The target is a CBS domain-containing protein from Pseudonocardia: MRIIGILDQKGRTVHAVSPEARVTEAVDVLCEAAVGAVLVRDEDGKIRGILSERDIVRAFRTRGAKLADATVADIMTRNVTTCRPNDTVAGAMAVMTRGRFRHLPVMDGSQLVGLVSIGDLVKHRVREMELETGVLRDIVIAKR

The starting binder is a nanobody, numbered sequentially along its chain: EVQLVESGGGLVQAGGSLRLSCVASGITISTNSMAWYRQPPGNERDWVATISGRYGTYADSVKGRFTVSRDNAKNTLYLQMNSLEPEDTATYYCWDYNNNIWGQGTLVTVSS

Here is the predicted structure of the unmutated complex.
């Protein structure tokens, strides 16, 4: 299965914030949208980074209460690994596991077309296993 | 089709007020980070205000005079502009950070 199929099922909505946004603004977006990460996009449309719940937790350890005064740019992940719509789900899961990150922006050339999480990929893989099990059972029944 | 359409611009006397609207179609903007930018005649585009979640933030030049808000039921972003000055004259654009989509703009002219 390809990443584009995940986007077809989950949707292509991506949540983003400005690099200059306060961390509290980003937390509000994460909570309201019920997502684990947001992209960081500047006025030129460029992706400057990604901000995840994990980034916020890590930043809280070093900044404590002062985190409320920090900007997204201060704590975001700048070196963002991406994937393509035609990449395999298995390949994307391997990339996330190897890199120890949980979110991949999906890029078609220079265009952002979506964002997938490890949870999205796992949910799909579980659904595939359920369908495979059902097919195998049907084949066994038909062999009589 | 996805689009953002600004309206509410026009000619207003210095000290006056206007409310700009940005109506989204083809997308829902209720949880999106959205911004207002303006482009004065012959100049580059300047940031005016951003709304992310429930928070509005503002350029120093407009703080206390402008308010960004949205009405989720109408899928509309607003910019309330008070105490307008001639230097506020510009074409005003809304922008959706999530989808990287700009509106066409609405012209505001503030006469002295």
């Amino acid at each position: 299965m390809r990443i584009i199929g995940i986007l077809d099922q989950k949707g292509r909505t991506v949540h983003a914030v400005s690099p200059e946004a306060r961390v509290t603004e980003a937390v509000d977006v994460l909570c309201e949208a019920a997502v684990g990460a947001v992209l960081v996009r500047d006025e030129d449309g460029k992706i400057r980074g990604i901000l995840s719940e994990r980034d916020i937790v890590r930043a809280f350890r070093t900044r404590g209460a002062k985190l409320a005064d920090a900007t997204v740019a201060d704590i975001m992940t700048r070196n963002v690994t991406t994937c393509r719509p035609n990449d395999t789900v298995a390949g994307a899961m391997a990339v996330m596991t190897r890199g120890r990150f949980r979110h991949l922006p999906v890029m078609d050339g220079s265009q952002l077309v979506g964002l997938v999480s490890i949870g999205d990929l796992v949910k799909h893989r579980v659904r595939e296993m359920e369908l495979e099990t059902g097919v195998l059972r049907d084949i066994v029944i038909a062999k009589r | 089709e996805v689009q953002l359409v600004e309206s509410g611009g026009g000619l207003v006397q210095a000290g006056g007020s206007l409310r700009l609207s940005c109506v989204a179609s083809g997308i829902t903007i209720s949880t999106n980070s959205m911004a207002w930018y303006r482009q004065p005649p012959g100049n580059e585009r300047d940031w005016v205000a951003t709304i992310s979640g429930r928070y509005g933030t503002y350029a120093d030049s407009v703080k206390g005079r402008f308010t960004v808000s949205r009405d989720n039921a109408k899928n509309t972003l607003y910019l309330q502009m008070n105490s307008l000055e001639p230097e506020d004259t510009a074409t005003y654009y809304c922008w959706d950070y999530n989808n990287n989509i700009w509106g066409q703009g609405t012209l505001v002219t503030v006469s002295s």

All structures and changes in binding described here are computed predictions, with none measured in the lab.

## Step 1: S52R and Y55I

Both mutations lie in the nanobody's CDR2. S52 only grazes the target's V17, E25, D28 and V29, while Y55 rests against E25 and D28 on a target helix.

The variant is expected to be a much weaker binder than the starting design. It has no reliable pose from which to read contacts. Arginine may be too large for the serine's place, or the tyrosine ring may be missed.

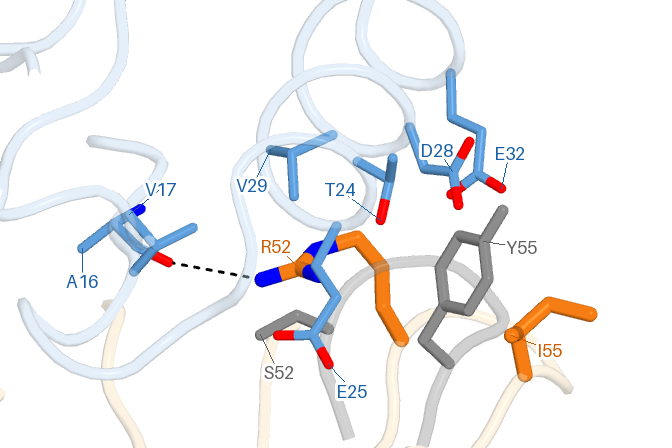
S52R and Y55I near target V17, E25, D28 and V29, with old side chains gray, new ones orange and target residues blue. Each close-up shows one of several predicted models, with close polar atoms joined by dashes; the discussion ignores those that don't recur across predictions.

## Step 2: S33L and N98L

S33, in CDR1, hydrogen-bonds to the backbone of target A16. N98, in CDR3, hydrogen-bonds to the backbone of V14 and A16 and leans on V14 and H15, all in one target loop.

A much weaker binder is expected, and no dependable pose emerges. Leucine side chains cannot make these hydrogen bonds and may crowd the loop, though the two effects cannot be separated.

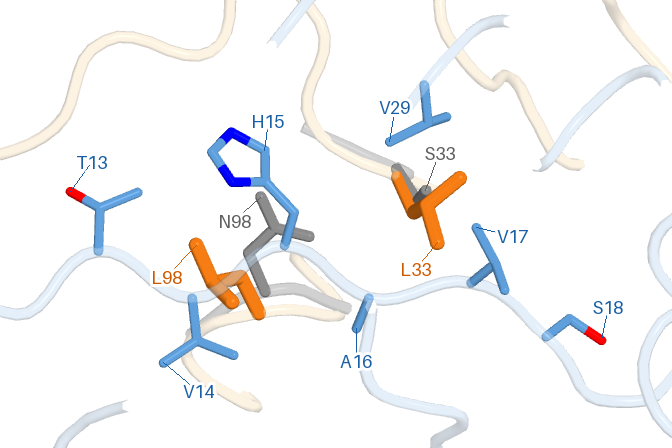
S33L and N98L beside target V14, H15 and A16.

## Step 3: S52R

Now S52, with its light touch on target V17, E25, D28 and V29, changes alone.

This too is expected to be a much weaker binder, with no settled pose. Although acidic target residues are nearby, there is probably too little room for arginine. S52R could account for the loss in step 1, so that step says little about Y55I.

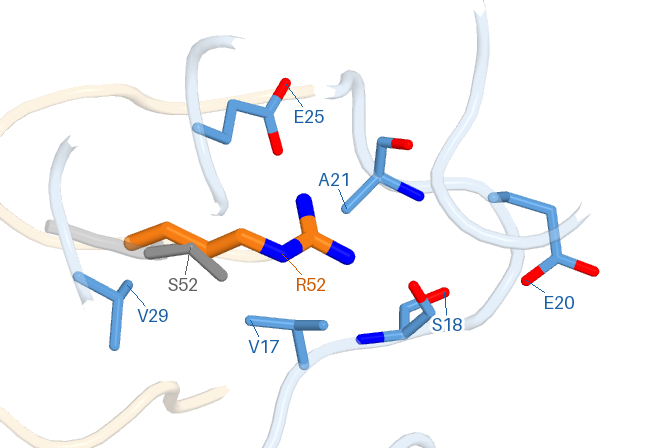
S52R near target V17, E25 and V29.

## Step 4: N100Y

The binder's N100, in CDR3, lies against R41 on a target strand.

With tyrosine here, the nanobody is expected to be a far weaker binder, and its placement becomes uncertain. Aromatic rings often stack well on arginine, but this site may lack the space or the geometry for it.

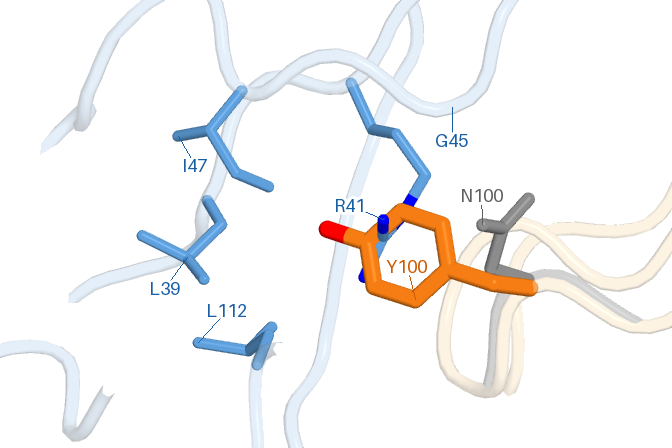
N100Y near target R41, G45 and L112.

## Step 5: Y55K

Lysine replaces the CDR2 tyrosine that rests on the target's acidic E25 and D28.

The prediction is for a weaker binder, without a trustworthy pose. Opposite charges do not guarantee a gain: a flexible lysine may be a poor substitute for the packing and hydroxyl of tyrosine.

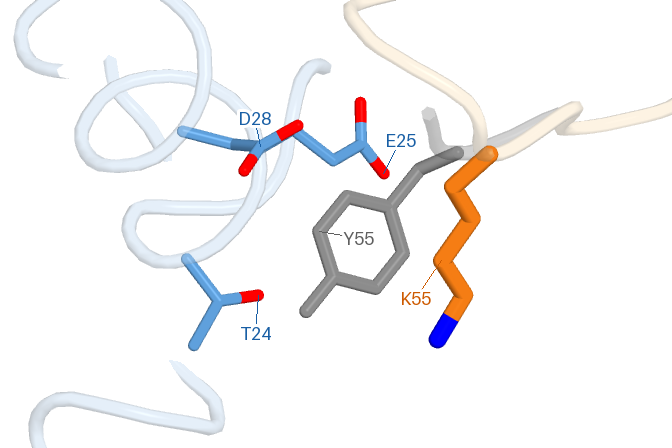
Y55K beside target T24, E25 and D28.

## Step 6: T31G and N100F

T31, in CDR1, hydrogen-bonds to target H15, and N100 touches target R41.

The pair is expected to make a much weaker binder, and no convincing complex is found. Glycine removes a hydrogen-bonding side chain and may loosen CDR1. Phenylalanine may meet the same obstacle as tyrosine in step 4, but either mutation could be responsible.

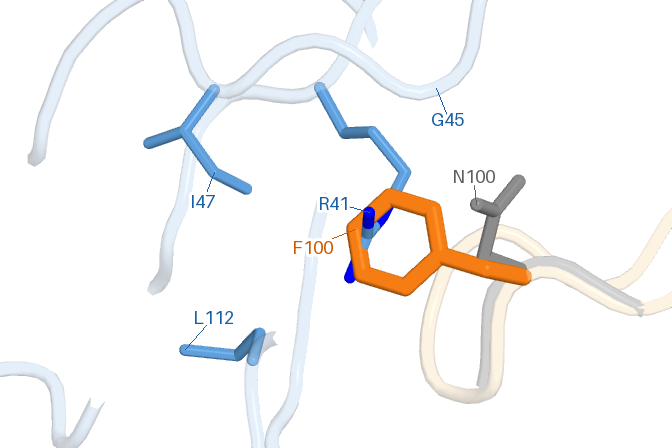
N100F near target R41, G45 and L112.

## Step 7: Y55F

This mutation removes only the hydroxyl from the binder ring lying on target E25 and D28.

The result is expected to be a weaker binder, again with an uncertain pose. The hydroxyl may suit these acidic surroundings, although it makes no identified hydrogen bond in the starting design. That design remains the best so far.

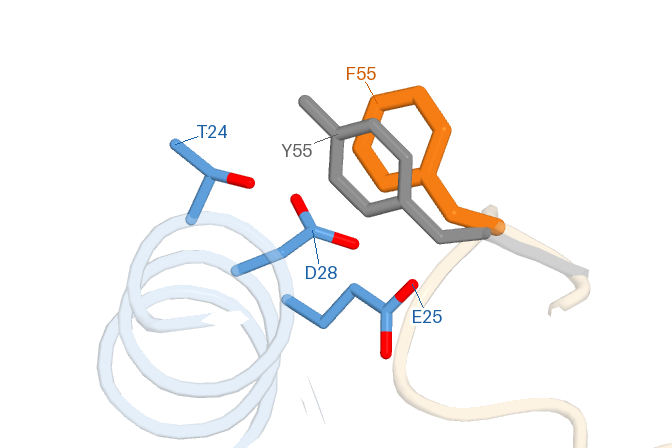
Y55F beside target T24, E25 and D28.

## Step 8: N98V

A small, branched, nonpolar residue replaces N98, which hydrogen-bonds to the target backbone at V14 and A16 and contacts V14 and H15.

This variant is expected to be a stronger binder, and it becomes the best design so far. The pose shifts, and the backbone of V98 hydrogen-bonds to target Q111. The binder's T31, S33 and W47 gain packing on target T13, A16 and S18, respectively, while its R54 loses all contact with target D28, including a salt bridge.

The benefit probably comes from this reseating as a whole. Valine is more compact than the leucine of step 2, but S33L clouds that comparison.

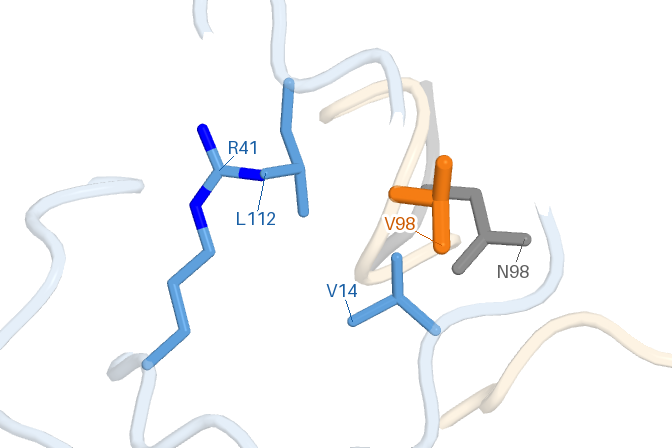
N98V near target V14, R41 and L112.

## Step 9: S52R and G53D

In the new pose, the binder's S52 hydrogen-bonds to the backbone of target A16 and sits against V29. Its CDR2 neighbor G53 only brushes target H15.

Compared with the best design so far, this is expected to be a much weaker binder. No clear pose remains. Arginine likely disrupts the serine's close fit, consistent with step 3, and aspartate may add strain where glycine allowed a tight turn.

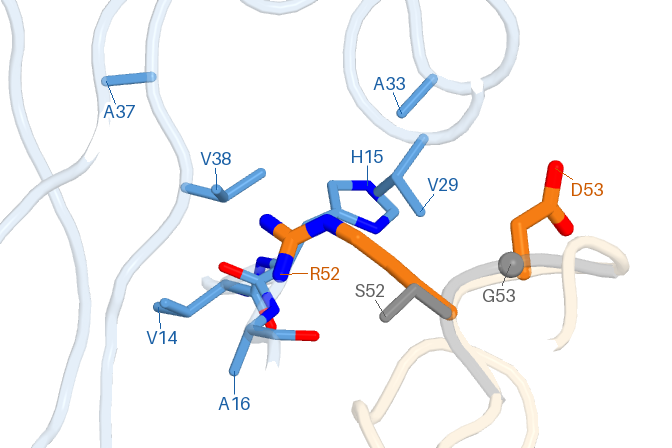
S52R and G53D near target H15, A16 and V29.

## Step 10: Y97L and V98G

Y97, in CDR3, covers target A16, V17 and R41, hydrogen-bonds to the backbone of S18, and bonds to R41 through its own backbone. V98 makes its backbone bond to target Q111.

A weaker binder is expected, in a pose that shifts again. L97 keeps the V17 contact and the backbone bond to R41. G98 now bonds to R41 too, and N100 packs against it, but the packing gained by T31, S33 and W47 in step 8 disappears. The smaller side chains apparently cannot hold that arrangement.

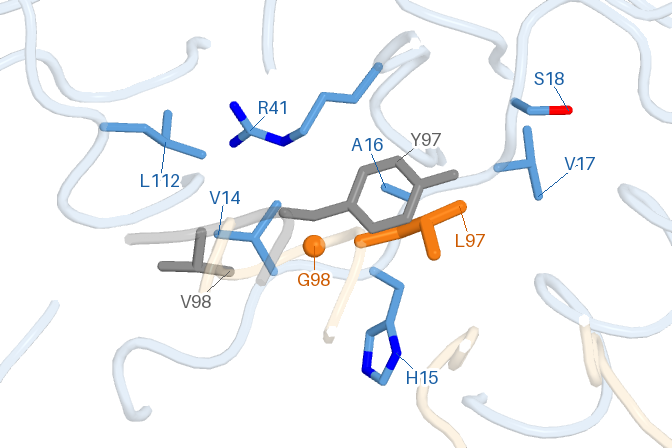
Y97L and V98G near target A16, V17, S18 and R41.

## Step 11: Y97E and V98T

The same two binder residues change: Y97, spanning target A16 to S18 and R41, and V98, bonded to Q111.

This version is expected to be a far weaker binder and has no reliable pose. Glutamate might pair with R41, but it would put a charge against the nonpolar A16 and V17. Threonine keeps valine's shape while adding polarity, and its share of the loss is unknown.

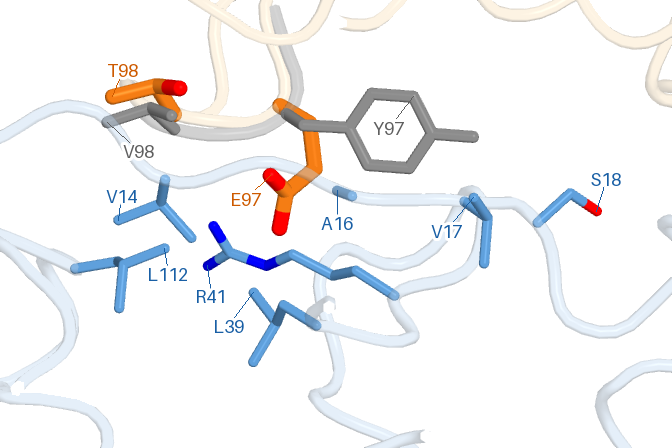
Y97E and V98T near target A16, V17, R41 and L112.

## Step 12: Y55F and N99Q

The binder's Y55 now lies along target E25, D28, V29 and E32 and hydrogen-bonds to D28. N99, in CDR3, hydrogen-bonds to target Q111.

Together the mutations are expected to give a stronger binder, and both join N98V in the best design so far. F55 keeps the packing on D28, V29 and E32 without the hydrogen bond. Q99 hardly reaches Q111, and the binder's W95 loses its contact with target E43.

These losses do not explain the gain. Y55F alone was unfavorable in step 7, so either the new pose suits a nonpolar ring near V29, or N99Q supplies the benefit.

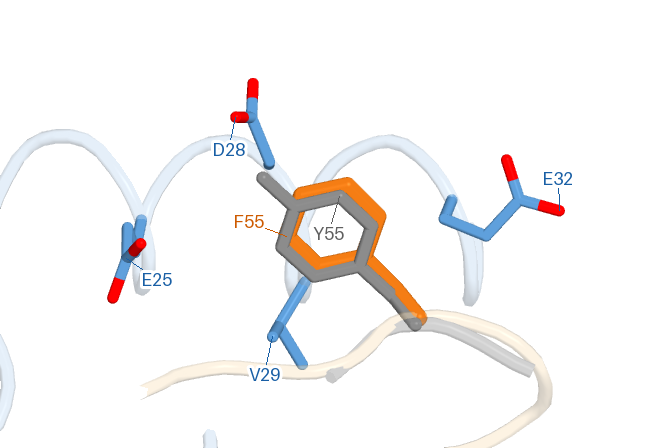
Y55F beside target E25, D28, V29 and E32.

## Step 13: N32D and Y97F

N32, in CDR1, has only faint contact with target R12, T13 and V14. Y97 still packs on target A16, V17 and R41 and hydrogen-bonds to S18 and R41.

The outcome is expected to be a much weaker binder. D32 finds no lasting partner, and F97 retains its packing and backbone bond but loses the bond to S18. The binder's S33 and Q99 gain hydrogen bonds to target V14 and Q111. However, its Y37 loses a bond to E43, S52 and V98 lose packing on V29 and L112, and D60 approaches the like-charged E25.

The tyrosine hydroxyl may help align the interface, though the new charge could also be the cause.

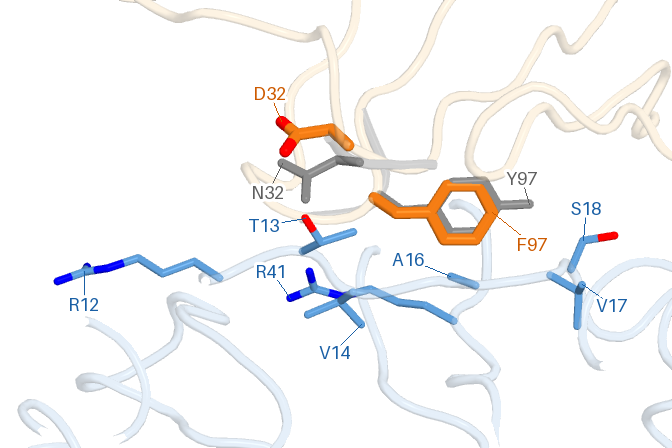
N32D and Y97F near target R12, T13, V17, S18 and R41.

## Step 14: T31N and F55I

The binder's T31 makes a backbone hydrogen bond to target T13, and F55 rests on target D28, V29 and E32.

This combination is expected to be a stronger binder, so both mutations are carried forward. I55 touches the same three helix residues, which suggests that a ring is unnecessary in this pose. N31 only skims T13 and V14, and the binder's K63 comes near the like-charged target R22. The contacts offer no clear reason for the gain, and neither mutation can be credited alone.

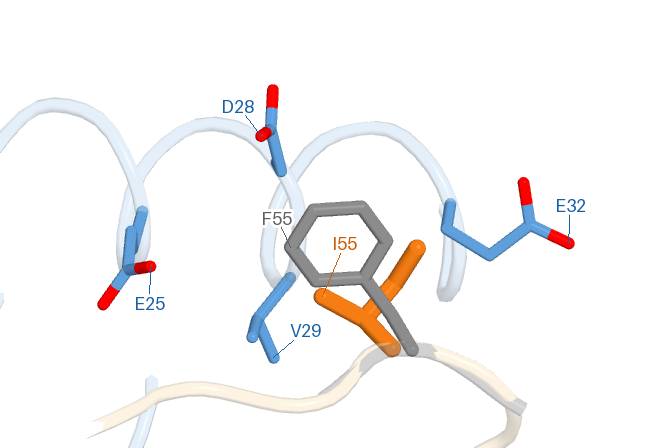
F55I beside target D28, V29 and E32.

## Step 15: N31H and S33L

In CDR1, N31 lightly touches target T13 and V14, while S33 fits against A16 and hydrogen-bonds to its backbone.

The change is expected to yield a much weaker binder than the best design so far, with no dependable pose. As in step 2, leucine may be too bulky beside the target backbone, although histidine could contribute.

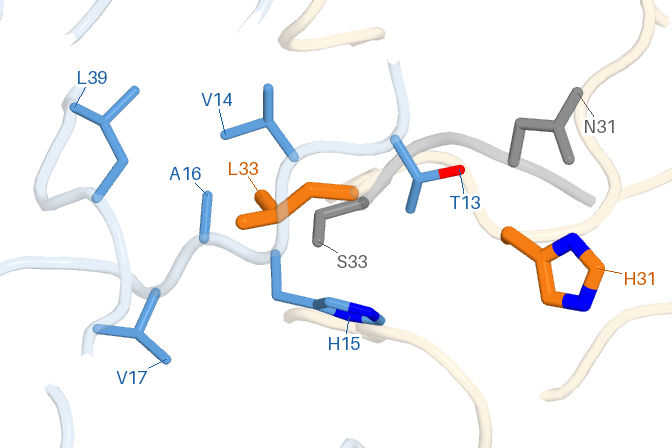
N31H and S33L near target T13, V14 and A16.

## Step 16: S33T and Y97E

Both of these binder residues touch target A16. S33 bonds to its backbone, and Y97 also reaches V17, S18 and R41.

A far weaker binder is expected, and its pose cannot be established. Threonine keeps a hydroxyl but adds a methyl group in what may be a tight space. Losing the ring at 97, as in step 11, is a plausible cause.

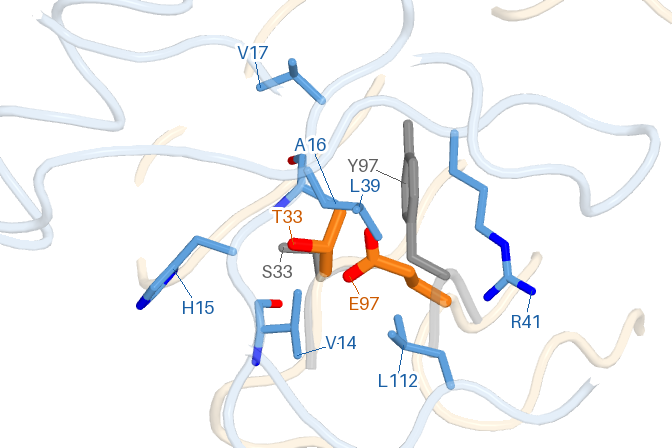
S33T and Y97E near target A16, V17 and R41.

## What the target wants

The best design overall comes from step 14 and carries T31N, Y55I, N98V and N99Q. It is expected to be a much stronger binder than the start, and its interface is predicted with confidence.

Its sequence is: EVQLVESGGGLVQAGGSLRLSCVASGITISNNSMAWYRQPPGNERDWVATISGRIGTYADSVKGRFTVSRDNAKNTLYLQMNSLEPEDTATYYCWDYVQNIWGQGTLVTVSS

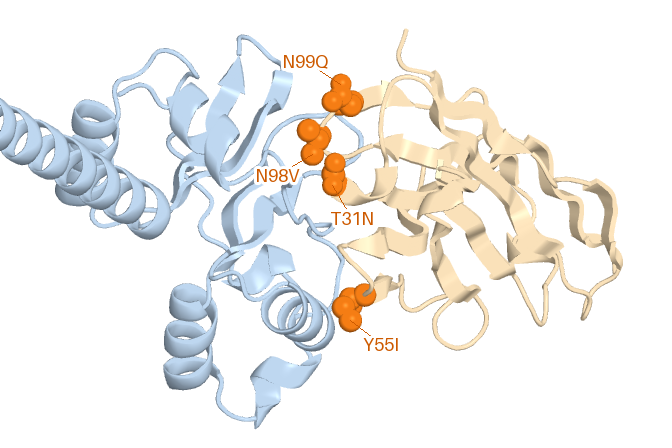
The final complex, with the target pale blue, the binder pale orange and side chains that differ from the start as orange spheres.

At the target's V14 to S18 loop, the predictions favor small serines at binder positions 33 and 52, both bonded to the A16 backbone. They favor tyrosine at 97, whose ring covers A16, V17 and R41 and whose hydroxyl reaches S18. At 98 they favor compact, nonpolar valine, which ends up against target V14 and L112 and is the only gain traced to a single mutation.

On the target helix, the final pose accommodates a nonpolar residue at binder position 55, against D28, V29 and E32. Binder R54, D60 and K63 form salt bridges with target E32, R22 and E25, respectively. Binder Y37, W95 and W102 cover the target's R41 to E43 stretch, and W47 lies on S18, E20 and A21. These charged and aromatic residues were never varied.

The predictions disfavor arginine at 52 and, in the starting pose, lysine at 55 and aromatic rings at 100. Enlarging S33 or replacing Y97 also looks costly, though those mutations always came with a second one. Overall, the predictions favor a close fit over added bulk or a charge chosen only to oppose a neighbor.